Interviewer: The target is acyl carrier protein from Lactobacillales.

Target sequence: MLPTNTTVEIVSQLLVERFGVDENKVGNDLVFSRDLGADSLDIIEVVMQLEDKFEIRIADDDLENIQTMGDLVRIIDHEVASK

Starting antibody Fv, numbered sequentially along each chain: VH: QVQLVQSGAEVKKPGASVKVSCKASGYTFTHDSIHWVRQAPGQGLEWMGRIRLRNGDTKYAPRLQDRVTMTRDTSTSTVYMELSSLRSEDTAVYYCARTLSFEDYGMDVWGQGTTVTVSS VL: DVVMTQSPLSLPVTLGQPASISCKSSQSSHSNRLSKFLNWFQQRPGQSPRRLIYKASNLASGVPDRFSGSGSGTDFTLKISRVEAEDVGVYYCMQGLMYPPTFGQGTRLEIK

The two are predicted to dock like this:
């Protein structure tokens, strides 16, 4: 499924709020570890918030390969479309 | 070898503030979180909060958030915990503990503890 | 807050015998991820806590292999296969998944 502006906007806002990153530096190419210093707990906490927000459940196998914001948006859009 | 060394014991009166330091050695300080956990005499462990060392971001236990402040000084590899408006029930040993990014999910290194006694 | 309930709270054990400590979480949502953030700590008399187990079942560096952890979902267990005198102390479980992190009440292990 294709990412939507709504998913990108929601994820962007969450990352800005959670990590204090500049809005201009948030986008699908953002690398969680490199650009945010995010650890595994940070990623899982973000994922749990987004699972609750979108009313989805993301499999742990999918989480292991998340490196960028774009990876996360793609997974969310897939899960939302499959509801 | 990773170590966390805390400042010495404090005796305070009710209504005062206390600031405990926790100095890290043996690793790069900027990628960890430092947690503070306290233990009243004969009691269990109570999480107080944590500070993320990369950006200074803090989270505090809801019951303490109006009275606790955590700060960091990356140039000296030191974090500080300040508790204000002290009460007798704040008498406890205060520990700092590290959670290492990327590989670990728990408090793997603990400081030696700092005894804070609040008495009139 | 997530409540971590330990049992028993007091555990007298004969030297050389096994010991087992239960830890149960009140958390129901996202509990499939709890084991990744479930830790066990030992606190010997007069000392700082020491991590024994992380991710529910992984032995921390320098911890004797007579300690083991197991469990999933909301139910976790710490076992000592043969208790030694140096094992006297208080044992805590802790969950680090949900804010705020919370500890169990502690289980005091004594030699009888």
């Amino acid at each position: 499924m294709l990412p939507t502006n709504t998913t990108v906007e929601i994820v962007s806002q969450l990352l800005v709020e959670r990590f204090g990153v500049d809005e201009n530096k948030v986008g699908n190419d953002l690398v969680f570890s490199r650009d945010l210093g995010a650890d595994s707990l940070d990623i899982i906490e973000v994922v749990m918030q987004l699972e609750d927000k979108f009313e989805i459940r993301i499999a742990d196998d999918d989480l292991e390969n998340i490196q960028t914001m774009g990876d996360l948006v793609r997974i969310i859009d897939h899960e939302v479309a499959s509801k | 070898q990773v170590q966390l060394v805390q400042s010495g014991a404090e005796v305070k009166k009710p209504g005062a503030s206390v600031k405990v330091s926790c100095k890290a050695s043996g690793y790069t300080f900027t990628h960890d979180s430092i947690h503070w956990v306290r233990q009243a005499p004969g009691q269990g462990l109570e999480w107080m909060g944590r500070i993320r060392l990369r950006n200074g971001d803090t989270k505090y236990a809801p019951r303490l958030q109006d009275r606790v402040t955590m700060t960091r000084d990356t140039s000296t590899s030191t974090v500080y915990m300040e508790l204000s408006s002290l009460r007798s029930e704040d008498t406890a040993v205060y520990y700092c503990a590290r959670t290492l990014s990327f590989e670990d999910y728990g408090m793997d290194v603990w400081g030696q503890g700092t005894t804070v006694t609040v008495s009139s | 807050d997530v409540v971590m309930t330990q049992s028993p709270l007091s555990l007298p054990v004969t030297l050389g015998q096994p010991a087992s400590i239960s830890c149960k979480s009140s958390q129901s949502s996202h509990s499939n991820r709890l084991s990744k953030f479930l830790n066990w700590f030992q606190q010997r008399p007069g000392q700082s806590p020491r991590r024994l187990i992380y991710k529910a079942s992984n032995l921390a560096s320098g911890v004797p292999d007579r300690f083991s952890g197991s469990g999933s979902g909301t139910d976790f267990t710490l076992k000592i296969s043969r208790v030694e005198a140096e094992d006297v102390g208080v044992y805590y479980c802790m969950q680090g998944l949900m804010y705020p992190p919370t500890f169990g009440q502690g289980t005091r292990l004594e030699i009888k």

All structures and outcomes here are computed predictions, with no experiment behind them.

What happens with H:Phe102Asp + L:Asn32His, in heavy-chain CDR-H3 and light-chain CDR-L1?

Designer: Predicted binding is improved, and this candidate becomes the reference, the design that later changes build on. L:Asn32 has no steady contact, whereas histidine rests against the target's Arg57 and hydrogen-bonds to it (target residues carry no prefix). Either residue at H:102 only grazes Ser40. The new contacts are the histidine's, but the paired changes cannot be credited separately.

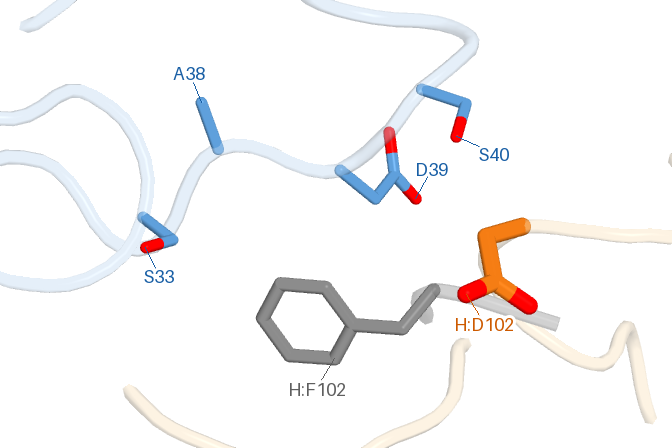
H:Phe102Asp near Ser33, Ala38, Asp39 and Ser40, with the old side chain gray, the new one orange and target residues blue. Throughout, dashed lines are the polar contacts of just the one model drawn; some don't hold up in repeat predictions, and the text doesn't count them.

Interviewer: How about H:Arg50Lys + L:Gly96Trp, in CDR-H2 and CDR-L3?

Designer: The predicted effect is negative, so the reference stays. H:Arg50 only brushes Asp42, while lysine forms a salt bridge with Asp39, and tryptophan packs against Leu41, which glycine hardly reaches. However, hydrogen bonds disappear from H:Arg54 to the Ser33 backbone and from H:Tyr105 to Ser40. Those losses may outweigh the gains.

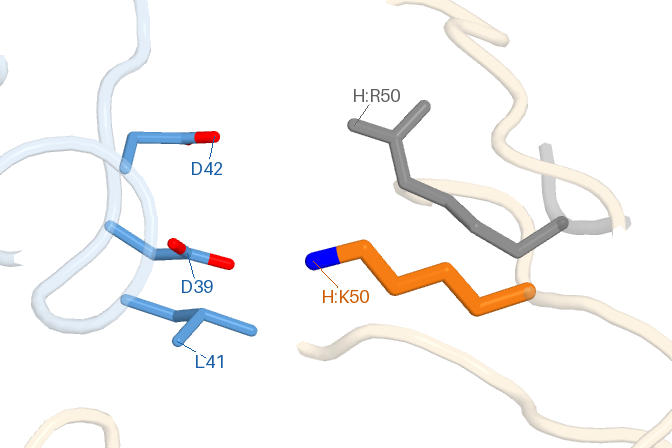
H:Arg50Lys with target Asp39, Leu41 and Asp42.

Interviewer: And H:Arg52Lys, also in CDR-H2?

Designer: Predicted affinity rises, and the change is kept. Arginine forms a salt bridge with Asp42; lysine pairs with both Asp39 and Asp42. Its compact charged tip may fit better between these carboxylates, apparently enough to offset losing the hydrogen bond from H:Arg54 to the Ser33 backbone.

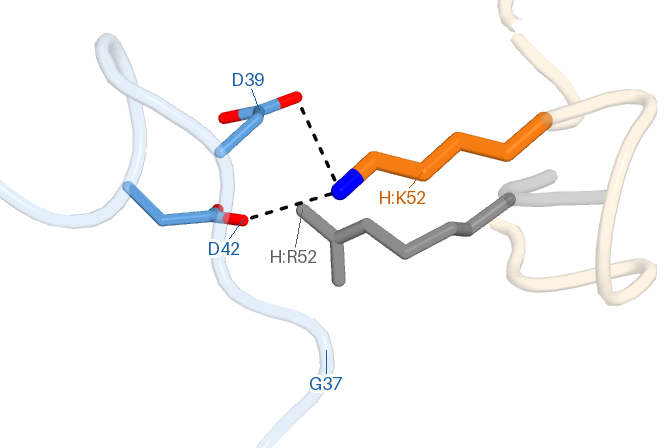
H:Arg52Lys with target Gly37, Asp39 and Asp42.

Interviewer: What does L:His32Arg do in CDR-L1?

Designer: It is predicted to boost binding, and it joins the reference. Arginine gives up histidine's hydrogen bond to Arg57 but still lies against that residue, adding a salt bridge to Glu51 and a hydrogen bond to the Ile58 backbone. Reaching these partners seems worth the cost of placing a positive charge near Arg57.

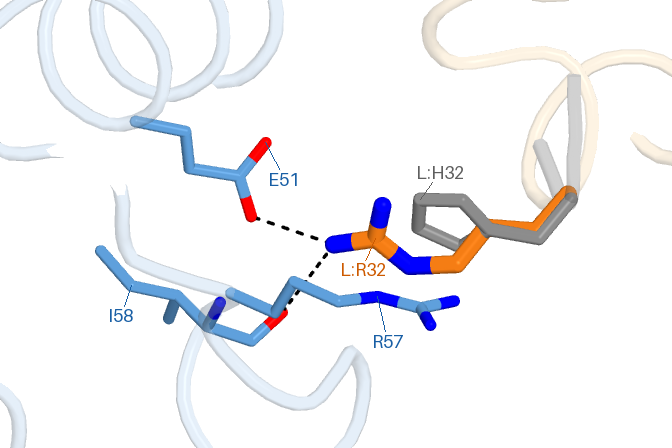
L:His32Arg with target Glu51, Arg57 and Ile58.

Interviewer: What about L:Arg32Tyr at the same position?

Designer: Predicted binding is sharply reduced, so arginine stays. Tyrosine still packs against Arg57 and hydrogen-bonds to Glu51, but the salt bridge and the Ile58 backbone bond are gone. A neutral ring relieves the repulsion from Arg57, yet that appears to matter much less than what is lost.

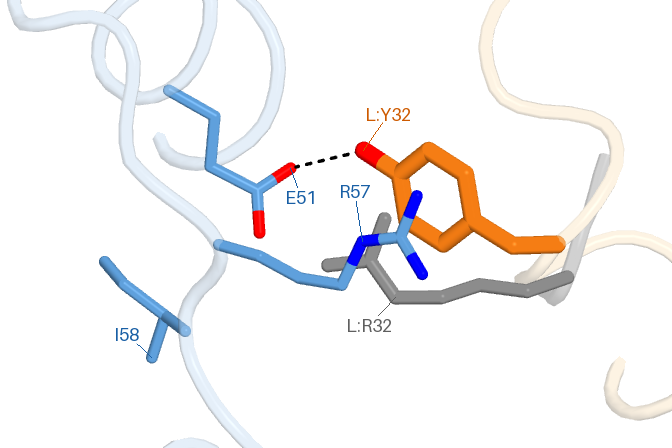
L:Arg32Tyr with target Glu51, Arg57 and Ile58.

Interviewer: How does H:Thr30Ala, in CDR-H1, fare?

Designer: Predicted binding is essentially unchanged, and the reference keeps threonine. Neither side chain makes lasting contact with the target, which probably explains the indifference.

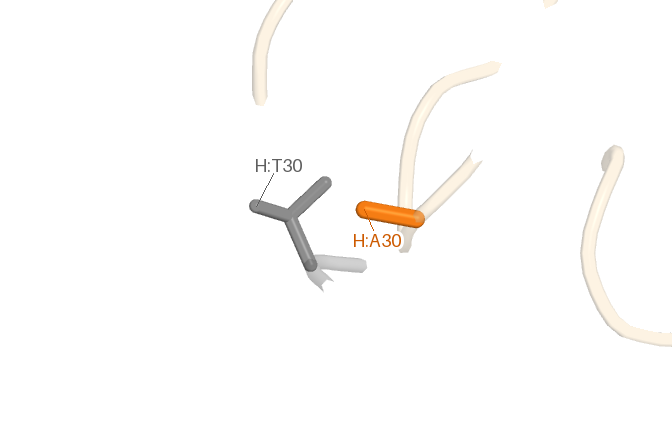
H:Thr30Ala, with no target residue near enough to draw.

Interviewer: And L:His30Ala, in CDR-L1?

Designer: That is predicted to be very damaging, and it is dropped. Histidine lies against Met48 and Glu51 on a target helix and hydrogen-bonds to Glu51 and Asp52. Alanine has no polar side-chain atoms and scarcely reaches Met48. H:Lys52 also loses its salt bridge to Asp39. New contacts elsewhere, including L:Arg33 against Leu63 and L:Lys36 against Asp60, do not appear to compensate.

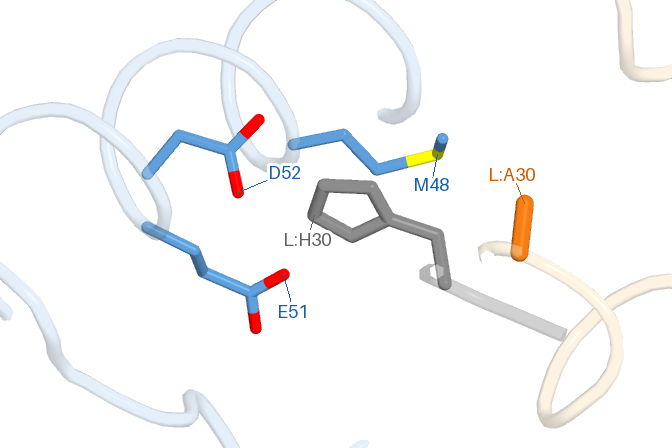
L:His30Ala with target Met48, Glu51 and Asp52.

Interviewer: What comes of L:Leu97Ile, in CDR-L3?

Designer: Predicted affinity falls, so leucine remains. Leucine packs against Met48; isoleucine touches both Met48 and Ile44, and H:Tyr105 gains a hydrogen bond to Ser40. These contacts do not explain the decline.

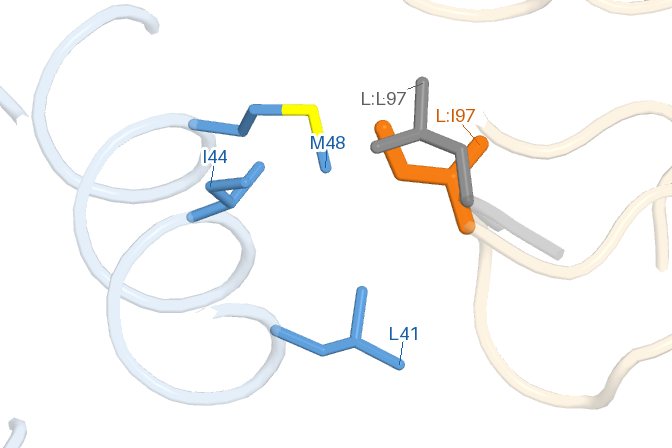
L:Leu97Ile with target Leu41, Ile44 and Met48.

Interviewer: What about H:Arg54Glu + L:Leu97Met, in CDR-H2 and CDR-L3?

Designer: The pair is predicted to diminish binding greatly, and neither is kept. In the current reference, H:Arg54 does hydrogen-bond to the Ser33 backbone; glutamate has no stable partner and brings negative charge toward an acidic target. Methionine preserves the Met48 contact. Gains elsewhere, such as a salt bridge from H:Lys59 to Asp42, do not rescue the candidate, which by itself cannot tell us which change is responsible.

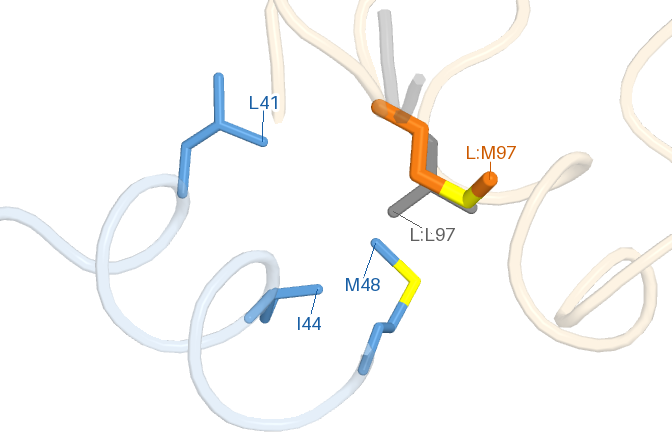
L:Leu97Met, one of the paired changes, with target Leu41, Ile44 and Met48.

Interviewer: And L:Leu97Met alone?

Designer: Predicted binding is reduced, though less severely, and the reference stands. Methionine sits against Met48 as leucine does, but L:Arg32 loses its bond to the Ile58 backbone. Together with isoleucine, this suggests that leucine's shape matters beyond its hydrophobicity. It also implies that H:Arg54Glu adds to the pair's larger loss.

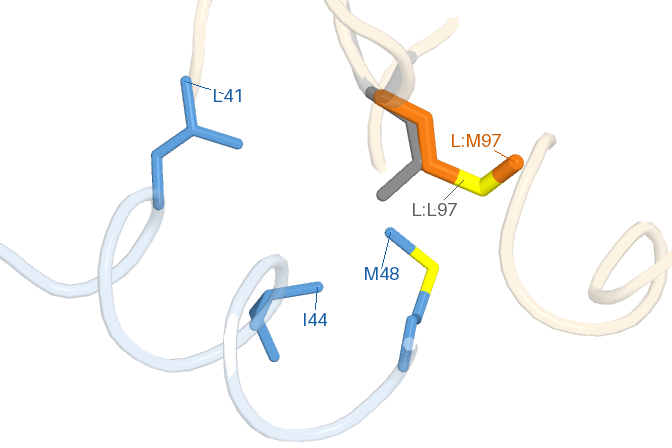
L:Leu97Met alone, with target Leu41, Ile44 and Met48.

Interviewer: What does L:His30Met do in CDR-L1?

Designer: The predicted effect is strongly negative, so histidine stays. No reliable bound arrangement emerges for this candidate, leaving its contacts unknown. Methionine's side chain cannot donate histidine's hydrogen bonds to Glu51 and Asp52, which is a plausible cause.

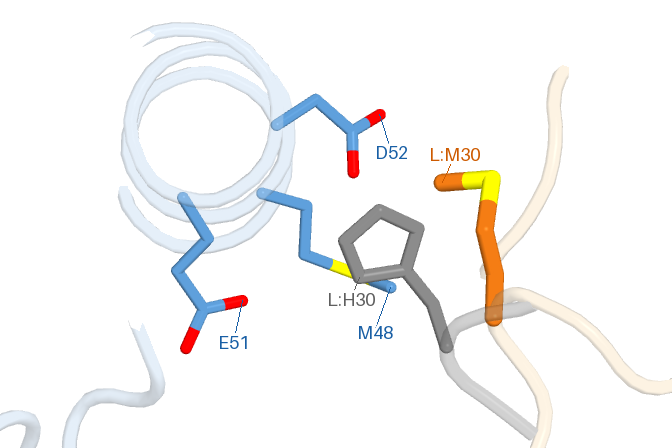
L:His30Met with target Met48, Glu51 and Asp52.

Interviewer: How about L:His30Ser?

Designer: Predicted affinity falls steeply, and the change is discarded. Like alanine, serine only skims Met48 and makes no bond to Glu51 or Asp52, while H:Lys52 again loses Asp39. Neither a small polar group nor a long nonpolar one substitutes, so the site seems to need histidine's combination of reach, packing and hydrogen bonding.

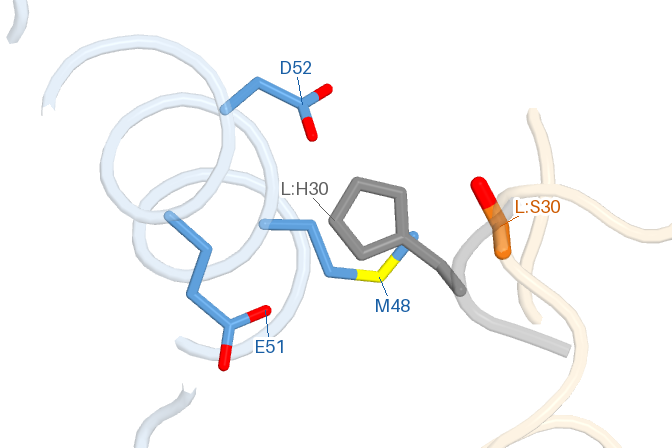
L:His30Ser with target Met48, Glu51 and Asp52.

Interviewer: What happens with L:Met98Phe, in CDR-L3?

Designer: It is predicted to be advantageous, and this candidate becomes the reference. L:Met98 touches the target's Met48 in the starting design but has no steady contact once L:Arg32 is in place. Phenylalanine restores that packing, perhaps because a broad, rigid ring gives Met48 a steadier surface than a flexible chain does.

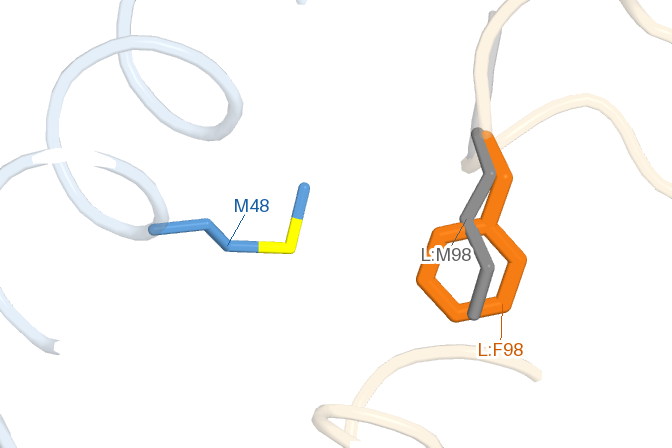
L:Met98Phe with target Met48.

Interviewer: And H:Asp102Ser + L:Arg32Tyr, in CDR-H3 and CDR-L1?

Designer: Predicted binding is greatly reduced, so neither carries forward. H:Asp102 now rests against Asp39, a contact that serine loses. Tyrosine again trades the Glu51 salt bridge for a hydrogen bond and lets go of the Ile58 backbone. Since tyrosine alone brings a large predicted loss, serine's share is unclear.

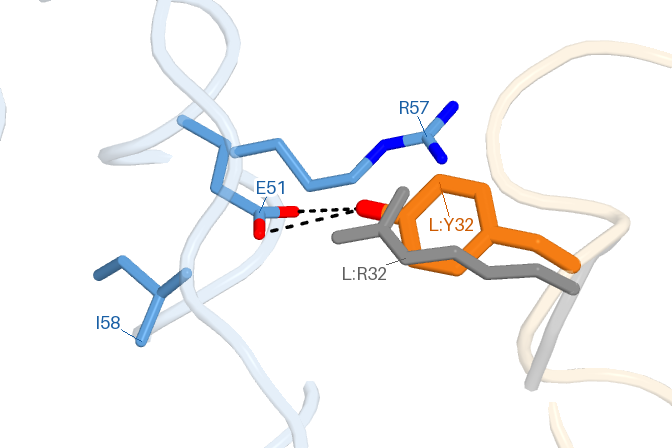
L:Arg32Tyr, one of the paired changes, with target Glu51, Arg57 and Ile58.

Interviewer: How does H:Tyr105His, in CDR-H3, fare?

Designer: It is predicted to be tolerated, with no clear gain, and the reference keeps tyrosine. Both rings pack against Leu41, and histidine adds a hydrogen bond to Ser40. That bond may simply replace one to water, yielding little net benefit.

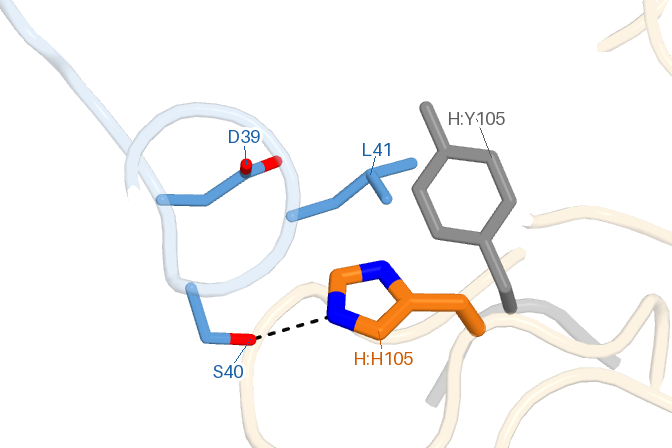
H:Tyr105His with target Asp39, Ser40 and Leu41.

Interviewer: What about H:Glu103Thr, in the same loop?

Designer: Predicted binding is about the same, so glutamate stays. Neither residue engages the target steadily. Nearby H:Ser101 comes to rest against Asp39, without evident benefit.

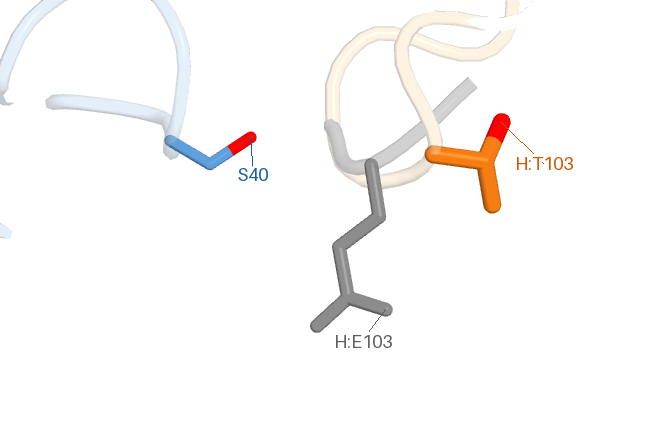
H:Glu103Thr with target Ser40.

Interviewer: Which candidate ranks highest overall?

Designer: The one carrying H:Arg52Lys + H:Phe102Asp + L:Asn32Arg + L:Met98Phe. Its predicted binding is greatly improved over the start, and its interface is modelled with confidence.

Its sequence: VH: QVQLVQSGAEVKKPGASVKVSCKASGYTFTHDSIHWVRQAPGQGLEWMGRIKLRNGDTKYAPRLQDRVTMTRDTSTSTVYMELSSLRSEDTAVYYCARTLSDEDYGMDVWGQGTTVTVSS VL: DVVMTQSPLSLPVTLGQPASISCKSSQSSHSRRLSKFLNWFQQRPGQSPRRLIYKASNLASGVPDRFSGSGSGTDFTLKISRVEAEDVGVYYCMQGLFYPPTFGQGTRLEIK

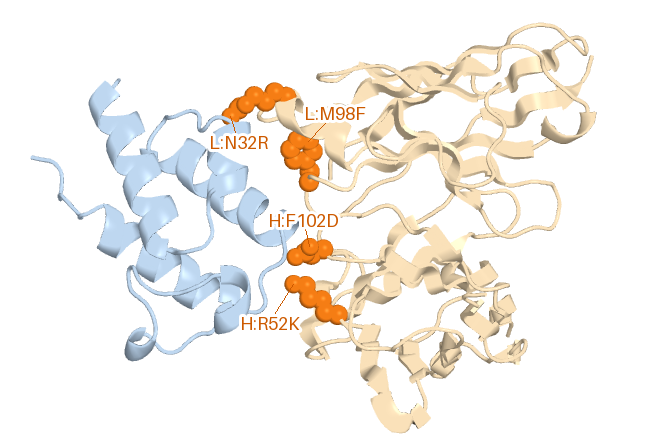
The whole final complex, with the target pale blue, the binder pale orange and side chains that differ from the start as orange spheres.

Interviewer: So what does this target want from a binder?

Designer: The predictions favor well-placed positive charges and hydrogen bond donors around a hydrophobic helical patch. On one side, lysine at H:52 pairs with Asp39 and Asp42. On the other, CDR-L1 does best with histidine at L:30 for Glu51 and Asp52, and arginine at L:32 for Glu51 and the Ile58 backbone. L:Arg33 and L:Lys36 form salt bridges to Asp60, and H:Lys59 to Glu45, though no candidate varies them.

For the patch itself, the predictions favor leucine at L:97 and phenylalanine at L:98 against Met48. L:Phe37, also unvaried, covers Leu41 and Ile44, and either tyrosine or histidine at H:105 serves against Leu41. H:30 and H:103 make no steady contact and tolerate the changes tried.

The predictions argue against small or nonpolar residues at L:30, tyrosine at L:32, isoleucine or methionine at L:97, the H:Arg50Lys + L:Gly96Trp pair, and probably an acid at H:54. An added contact is no guarantee of a predicted gain, so weigh it against what the rest of the interface gives up.